Q: The most distinctive feature of this site on YhbY, a ribosome assembly RNA-binding protein from a gammaproteobacterium, is a helix glutamate that the antibody's light chain crowds around. Here are the partners, each chain numbered sequentially.
Target, YhbY: MTLNNPQKKFLRARGHKLNPVVWIGQQGLTDNVLAEIEQALSHHELVKVKIRVGDRELRDQIVAQVAERLAAETVQQTGNMAIYWRRNPEQPKITLP
Starting antibody Fv, VH and VL: VH: DVQLKQSGPGLVQPSQSLSITCTVSGFSLTRHSVHWVRQSPGKGLEWLGVIWSNRTREYNAAFISRLTISKDNSKSQVFFKMNSLQANDTGIYYCGRLNGAFGFAYWGQGTSVTVSS VL: DIQMTQTTSSLSASLGDRVTISCRASQDTVKRSNWYQQKPDGTVKLLIYYLNRLNSGVPSRFSGSGSGTDYSLTISNLEQEDIATYFCQQSLLGPYTFGGGTKLEIK

The two are predicted to dock like this:
């Protein structure tokens, strides 16, 4: 499950053009938000999330919690955006280098 | 080799507290959460709570008023404390780890707890 | 909370049979459903995770399937060692709830 540096670069390039699948706002990381991100990961493998919580420390905690709770790799965190990756071996969508 | 080893008392008097230590090996508590599950005759398997890698805690609402989960990363130990035990808290208590974030692939050996009336 | 329901509490079957154990969730678990085997000695083992993925070391006669809110564990070619209680579980939202279990007995 651990990505090497070439794989991360590849995924970052693809993820840059993505629109966020969900926004995490002032209510923080809710059960519904987690379920939405899970569904997007299972369907797309590479997803972007927007986190607008107004506090950098809280934002970083939410980014880490999403990754841990969903077994996803954080490919990139830039500003209010985080990009996650998780392989779907039954229906692969993205071939890693 | 991933292992979870449990210690703690087997017999508890009513209204007393239960403390169980789960000592882990083969993985780091800084990268993996540890969950707690019990099995009782009346309620079957019940998920009790979790301590995440960053020490964030989540508890089953039925236990939140009397359950505390904590850990010491350097000692590879997770601590389970539940207060005010009643007879229906009798059961087997397990700590467990997920395979990734999916199912509990690793279980402690269990701590049998009897709350005598 | 997501409830997991196993309406069949016990089941009898013959060696060599194909057995299907059912579980229903109160809402879609988005493939985050798991199956466990508890032997009579109390030992619990993960069989199936993420709907249909076989855990390491589990015989291939075990399989998981399902869609939406309905999930199944299938044991093909039942063996004596399969005497156990089987639990479904969801791991999408906390609390990570279990079904009530289905006890499998050999005739």
């Amino acid at each position: 499950m651990t990505l090497n540096n070439p794989q991360k670069k590849f995924l970052r390039a693809r993820g840059h053009k993505l629109n966020p699948v969900v926004w995490i706002g002032q209510q923080g990381l809710t059960d519904n938000v987690l379920a939405e991100i899970e569904q997007a990961l299972s369907h797309h493998e590479l997803v972007k999330v927007k986190i607008r919580v107004g506090d950098r420390e809280l934002r970083d905690q939410i980014v880490a919690q999403v990754a841990e709770r969903l077994a996803a790799e954080t490919v990139q965190q830039t500003g209010n955006m985080a990009i996650y990756w998780r392989r779907n071996p039954e229906q692969p969508k993205i071939t890693l280098p | 080799d991933v292992q979870l080893k449990q210690s703690g008392p087997g017999l508890v008097q009513p209204s007393q507290s239960l403390s169980i230590t789960c000592t882990v090996s083969g993985f780091s508590l800084t990268r993996h959460s540890v969950h707690w599950v019990r099995q009782s005759p009346g309620k079957g398997l019940e998920w009790l709570g979790v301590i995440w890698s960053n020490r964030t805690r989540e508890y089953n609402a039925a236990f939140i008023s009397r359950l505390t989960i904590s850990k010491d990363n350097s000692k590879s130990q997770v601590f389970f404390k539940m207060n005010s035990l009643q007879a229906n808290d009798t059961g087997i208590y397990y700590c467990g780890r997920l395979n990734g974030a999916f199912g509990f692939a690793y279980w402690g050996q269990g701590t049998s707890v009897t709350v005598s009336s | 909370d997501i409830q997991m329901t196993q309406t069949t509490s016990s089941l009898s079957a013959s060696l060599g049979d194909r057995v299907t154990i059912s579980c229903r969730a109160s809402q879609d678990t988005v493939k985050r459903s798991n199956w466990y085997q508890q032997k009579p000695d109390g030992t619990v083992k993960l069989l199936i995770y993420y709907l249909n993925r076989l855990n390491s070391g589990v015989p291939s006669r075990f399989s998981g399937s399902g869609s939406g809110t309905d999930y199944s564990l299938t044991i093909s070619n039942l063996e004596q060692e399969d005497i156990a209680t089987y639990f479904c579980q969801q791991s999408l939202l906390g609390p990570y709830t279990f079904g009530g279990g289905t006890k499998l007995e050999i005739k």
Which glutamate is it, and what meets it?

A: It is E38 of the target. In VL, R32 forms a salt bridge with it, Y50 a hydrogen bond, and V30 and L92 pack against it. A second target acid, E68, faces VH: the backbones of S33 and S53 hydrogen-bond to it, as does the S53 side chain, while W52 covers Q65, E68 and R69. Structures and effects alike are computed, not measured, so whether any design really binds is unknown. Each variant is compared with the reference, the best design so far.

Q: Do the swaps S to Y at position 53 and E to Q at position 58, both in CDR-H2 of VH, improve complementarity at the interface with the target?

A: No, binding is predicted to worsen greatly, and the reference stays. S53 hydrogen-bonds to target E68 through both backbone and side chain, and E58 forms a salt bridge with target R69. The model finds no reliable placement for the variant, so its new contacts can't be read. Tyrosine is much bulkier than serine, and glutamine lacks the charge to pair with R69; either could contribute.

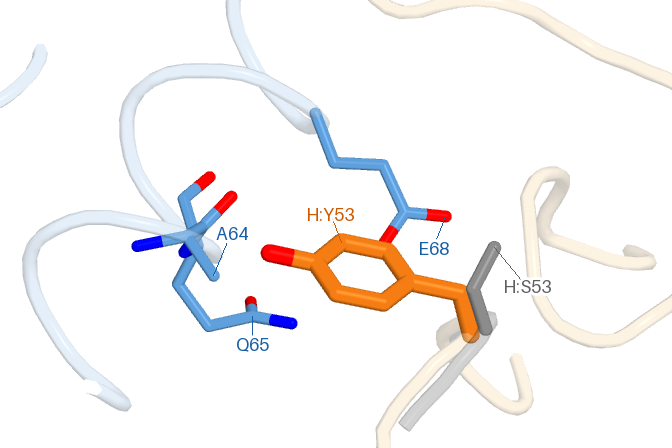
VH S53Y laid onto the earlier design's pose, near target A64, Q65 and E68 (old side chain gray, new one orange, target residues blue). Only one of the repeated predictions is pictured each time, with dashes for its possible hydrogen bonds; the text counts only contacts that most of the models share.

Q: Could you say whether, after S to T at position 33 in CDR-H1 of VH and K to H at position 31 in CDR-L1 of VL, the binder attaches to the target better than before?

A: No, it is predicted to attach less well, so the reference is kept. The backbone of S33 hydrogen-bonds to target E68; T33 only grazes that residue, and W52 of VH loses Q65. In VL, V30 gains A35 and L93 gains L34, without making up the difference. Position 31 has no steady contact before or after. Threonine's extra bulk may disturb the fit at E68.

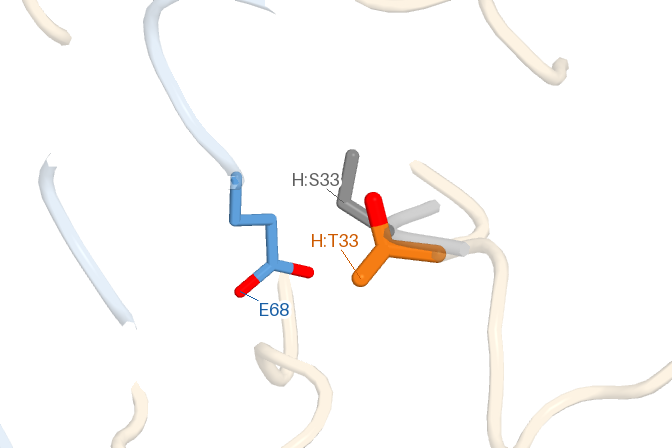
VH S33T beside target E68.

Q: Do W to R at position 52 in CDR-H2 of VH and R to L at position 32 in CDR-L1 of VL reduce the binder's affinity for the target?

A: Yes, predicted affinity falls sharply, and the variant is dropped. The whole binder shifts to a different pose. W52 leaves Q65, E68 and R69, and R52 lies against target D55 and L58 instead. R32 had its salt bridge with E38, packing on E38 and L70, and a side-chain hydrogen bond to the backbone of L70; L32 now rests on Q65. Leucine can't replace the charge pairing with E38, though the two swaps can't be separated.

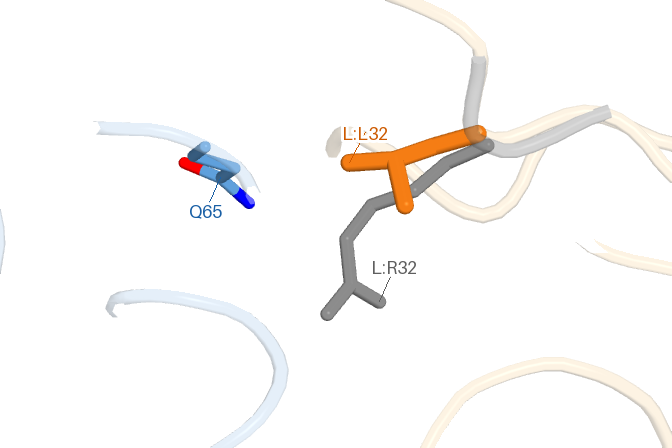
VL R32L, with the old binder laid onto the new pose, near target Q65.

Q: Are F to D at position 102 in CDR-H3 of VH and V to Y at position 30 in CDR-L1 of VL harmful or helpful?

A: Harmful, apparently: the predicted loss is large, and the reference stands. F102 packs on target A71 and R86, and V30 on E38 and Q39. No trustworthy pose emerges for the variant, so the fate of those contacts is unknown. Aspartate gives up the aromatic surface of phenylalanine, and tyrosine is far larger than valine, so either swap may be at fault.

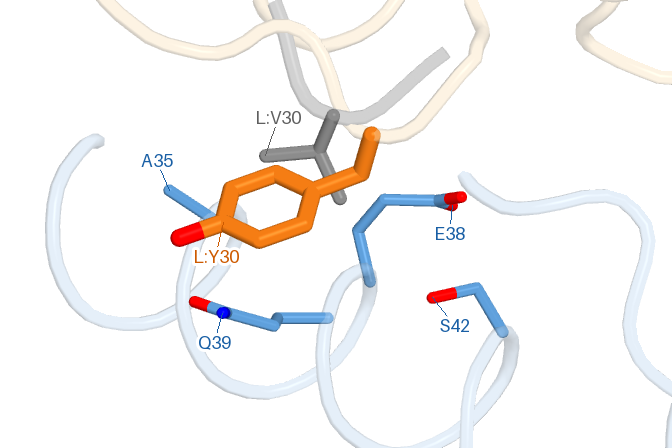
VL V30Y laid onto the earlier design's pose, near target A35, E38, Q39 and S42.

Q: I wonder if you could help me understand the effect of H to S at position 32 in CDR-H1 of VH and L to F at position 93 in CDR-L3 of VL on how well the binder recognises the target.

A: Recognition is predicted to improve, and this variant becomes the reference. The contacts hardly show why: position 32 of VH touches target E68 only lightly before and after, and position 93 of VL packs on D31 in both designs. Phenylalanine's larger nonpolar surface may help, but the swaps arrive together and neither can claim the gain.

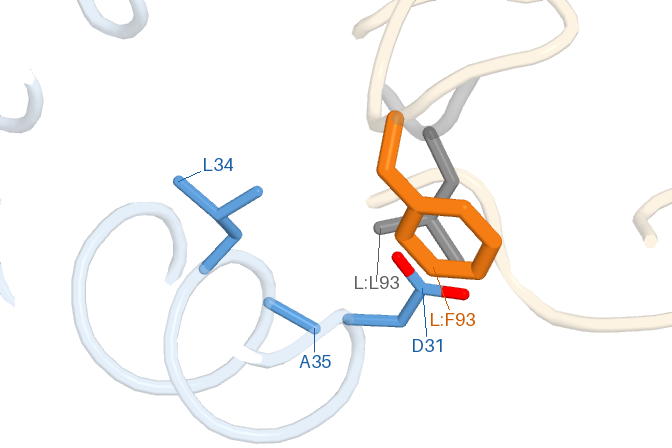
VL L93F near target D31, L34 and A35.

Q: Do R to S at position 55 in CDR-H2 of VH and V to L at position 30 in CDR-L1 of VL improve complementarity at the interface with the target?

A: No, predicted binding is essentially unchanged, and the reference is retained. Position 55 has no steady contact either way. V30 packs on target E38 and Q39; L30 keeps E38 but trades Q39 for A35. F93 of VL also gains A35, while L92 of VL loses it and F102 of VH loses R86. Leucine is still a modest nonpolar side chain, which may be why the exchange roughly balances.

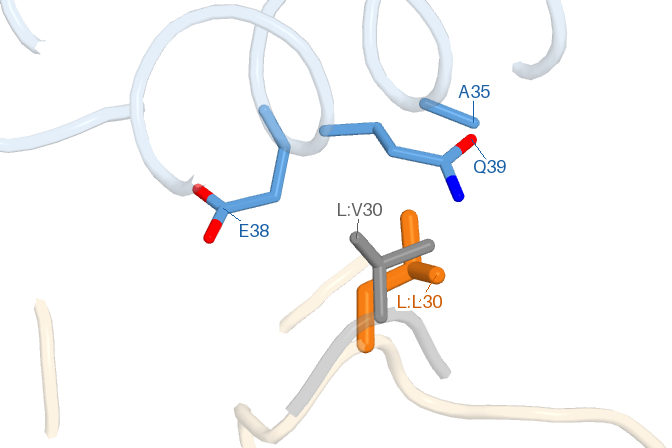
VL V30L near target A35, E38 and Q39.

Q: After N to L at position 54 in CDR-H2 of VH and F to H at position 93 in CDR-L3 of VL, does the binder attach to the target better than before?

A: No, it is predicted to attach much less well, so neither swap is kept. N54 hydrogen-bonds to target Q65, and F93 packs on D31. The variant's placement is too uncertain to show what replaces them. Leucine can't form a side-chain hydrogen bond, and histidine is more polar than phenylalanine, but the separate costs are unknown.

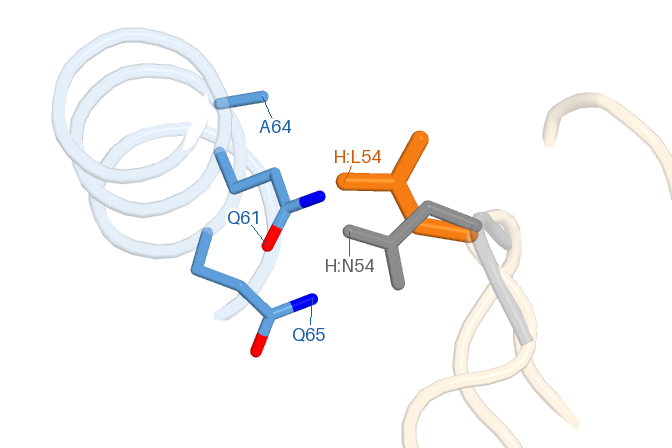
VH N54L laid onto the earlier design's pose, near target Q61, A64 and Q65.

Q: Do R to H at position 32 in CDR-L1 and G to L at position 94 in CDR-L3, both in VL, reduce the binder's affinity for the target?

A: No, predicted affinity increases, and this variant becomes the new reference. R32 pairs with target E38 but also sits near the like-charged R86. H32 gives up the salt bridge and the L70 contacts, yet keeps a hydrogen bond to E38 and packs on it. G94 merely brushes D31, whereas L94 packs on R69. L92 of VL gains L34 and a backbone hydrogen bond to R69, and F93 gains A35. In VH, E58 loses its salt bridge with R69, and F102 loses A71 and R86. Less repulsion near R86 may help, alongside the added leucine contact.

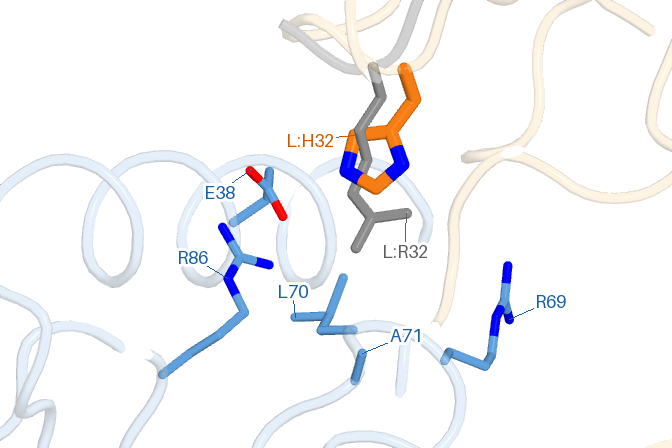
VL R32H near target E38, R69, L70, A71 and R86.

Q: Are A to L at position 101 in CDR-H3 of VH and N to S at position 52 in CDR-L2 of VL harmful or helpful?

A: Harmful, apparently, by the prediction, so the reference remains. A101 packs on target L70 and A71, while L101 only skims A71. F102 of VH picks up L70, A71 and R86, but L92 of VL loses A35. Position 52 goes from no steady contact to a faint one with E90. Leucine may simply be too large for alanine's place.

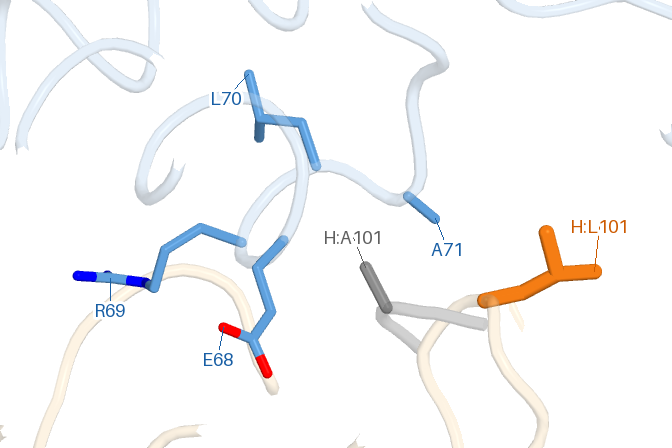
VH A101L near target E68, R69, L70 and A71.

Q: I wonder how T to V at position 56 in CDR-H2 and F to M at position 104 in CDR-H3, both in VH, affect recognition of the target.

A: Recognition is predicted to look much the same, and the reference doesn't change. T56 has no steady contact, while V56 packs on target Q61; A101 of VH also gains R69. Position 104 makes no steady contact in either design. The contacts don't explain why these additions bring no benefit.

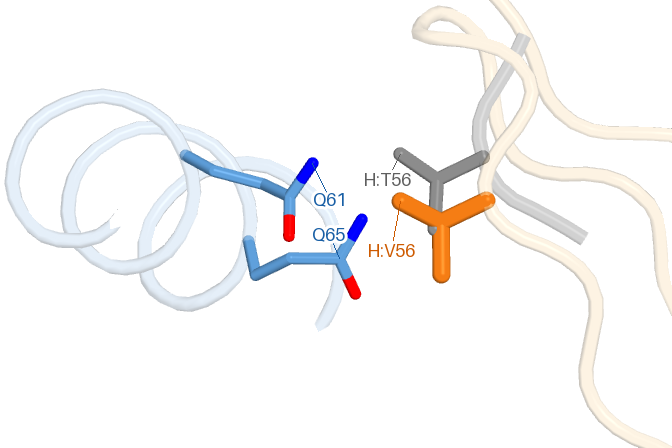
VH T56V near target Q61 and Q65.

Q: Do W to Y at position 52 in CDR-H2 of VH and Y to I at position 50 in CDR-L2 of VL improve complementarity at the interface with the target?

A: No, binding is predicted to worsen greatly, and the swaps are discarded. W52 covers target Q65, E68 and R69. Y50 packs on E38 and hydrogen-bonds to both E38 and R86. The variant has no dependable pose. Tyrosine is smaller than tryptophan, and isoleucine can't hydrogen-bond through its side chain, so both changes are plausible causes.

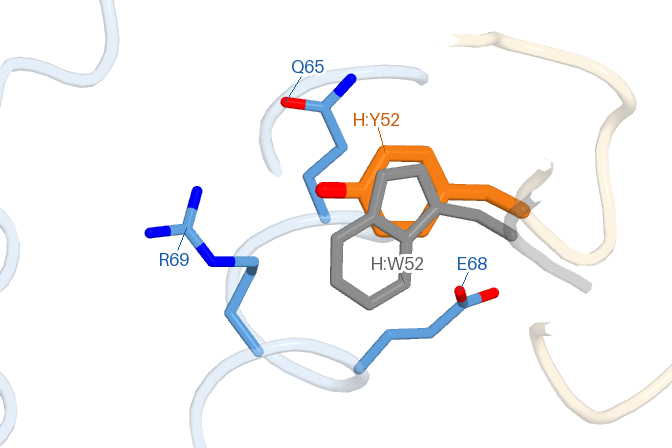
VH W52Y near target Q65, E68 and R69.

Q: Could you say whether G to R at position 100 in CDR-H3 of VH and V to A at position 30 in CDR-L1 of VL make the binder attach to the target better than before?

A: No, the prediction is weaker attachment, and the reference holds. V30 packs on target E38 and Q39, but A30 only just reaches E38. G100 touches A71 lightly; R100 has equally light contact with M1, E68 and A71. F102 of VH gains A71 and R86, and F93 of VL gains L34, while L92 of VL loses L34 and A35. Alanine may be too small to fill valine's place, though the arginine could also matter.

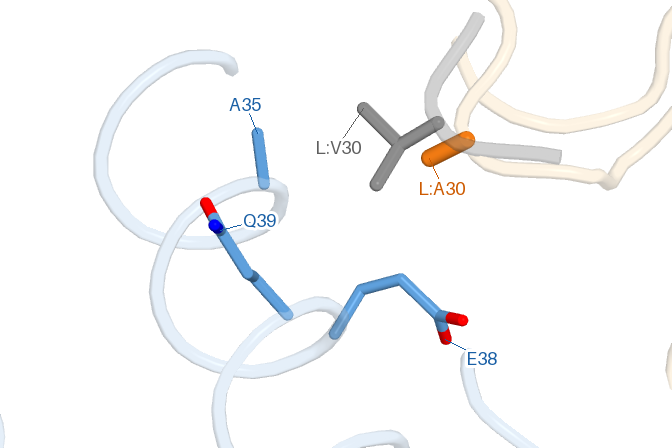
VL V30A near target A35, E38 and Q39.

Q: Do H to A at position 32 in CDR-L1 and L to N at position 94 in CDR-L3, both in VL, reduce the binder's affinity for the target?

A: Yes, predicted affinity decreases, and the reference is unchanged. H32 hydrogen-bonds to target E38 and packs on it; A32 has no steady contact. L94 packs on R69, whereas N94 just grazes D31 and R69. E58 of VH regains its salt bridge with R69, and K31 of VL gains a hydrogen bond to S42, yet the prediction still falls. Alanine's side chain can't supply the lost hydrogen bond.

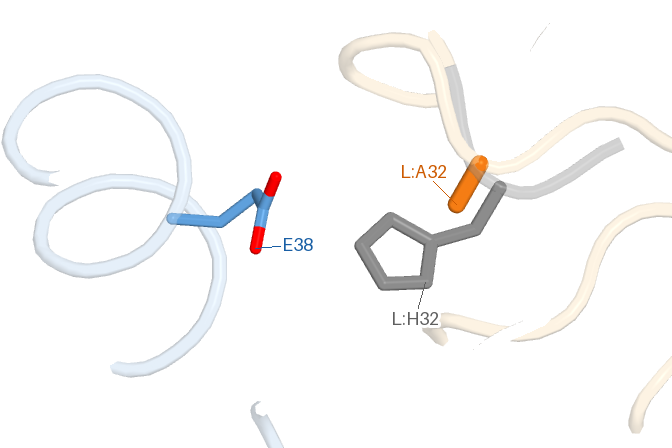
VL H32A near target E38.

Q: Are W to H at position 52 in CDR-H2 of VH and Y to T at position 50 in CDR-L2 of VL harmful or helpful?

A: Harmful, apparently, with a large predicted loss, so both are left out. At stake are W52's packing on target Q65, E68 and R69, and Y50's packing on E38 and hydrogen bonds to E38 and R86. Again the model can't place the variant reliably. Both replacements are smaller than the originals, which may leave the surface poorly covered.

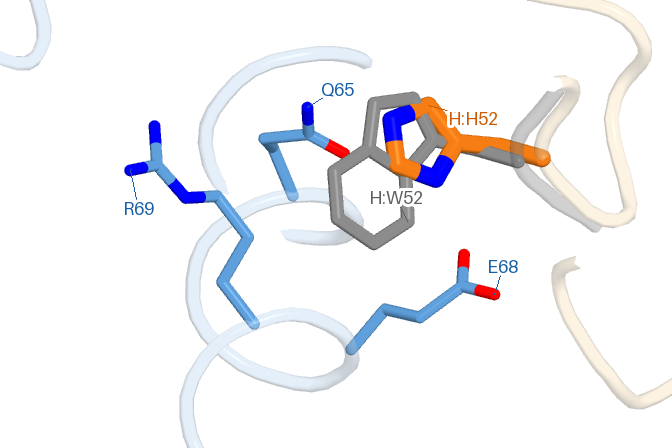
VH W52H laid onto the earlier design's pose, near target Q65, E68 and R69.

Q: What do Y to W at position 50 and R to P at position 53, both in CDR-L2 of VL, do to recognition of the target?

A: Recognition is predicted to suffer badly, and the reference survives. Y50 loses its hydrogen bonds to target E38 and R86, and W50 packs on S42, N88 and P89 instead. P53 still packs on P89 but lacks R53's salt bridge with E90. K31 of VL forms a salt bridge with E90 and N52 packs there, while L92 loses A35. Proline has no charge to pair with E90, and tryptophan is larger than tyrosine; the losses can't be divided between them.

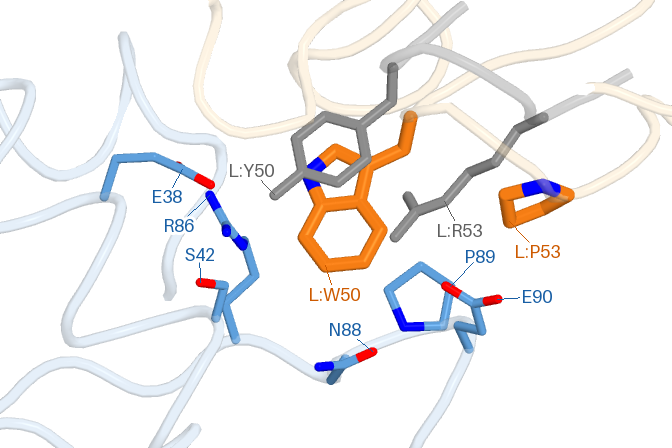
VL Y50W and R53P near target E38, S42, R86, N88, P89 and E90.

Q: Which design is best overall, and what does it carry?

A: It is the variant with H32S in VH and R32H, L93F and G94L in VL, predicted to be far better than the start.
Final antibody Fv, VH and VL: VH: DVQLKQSGPGLVQPSQSLSITCTVSGFSLTRSSVHWVRQSPGKGLEWLGVIWSNRTREYNAAFISRLTISKDNSKSQVFFKMNSLQANDTGIYYCGRLNGAFGFAYWGQGTSVTVSS VL: DIQMTQTTSSLSASLGDRVTISCRASQDTVKHSNWYQQKPDGTVKLLIYYLNRLNSGVPSRFSGSGSGTDYSLTISNLEQEDIATYFCQQSLFLPYTFGGGTKLEIK

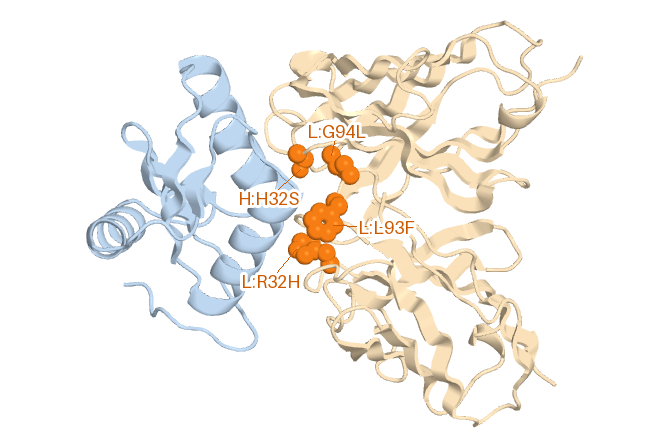
The whole final complex, with the target pale blue, the binder pale orange, and the side chains that differ from the start shown as orange spheres.

Q: So what does this target want from a binder?

A: The predictions favor a broad aromatic at VH 52 over Q65, E68 and R69: tryptophan outranks arginine, tyrosine and histidine, though always with a second swap present. They favor small residues at VH 33 and 53, beside E68, and at VH 101, beside L70 and A71. At VL 50, tyrosine suits E38 and R86 better than isoleucine, threonine or tryptophan, again only in paired tests.

At VL 32, histidine looks best, being able to hydrogen-bond to E38 without arginine's fixed charge near R86; leucine and alanine fare worse. VL 30 favors a mid-sized nonpolar side chain, valine or leucine, rather than alanine or tyrosine. Phenylalanine at VL 93 and leucine at VL 94 appear in the best design, and the polar replacements tried there accompany losses. Keeping R53 of VL opposite E90 also seems prudent.

What to avoid, on these predictions, is bulk beside E68 and A71, and the loss of polar partners for E38. Since every trial pairs two swaps, each lesson is a lead to test singly, not a settled rule.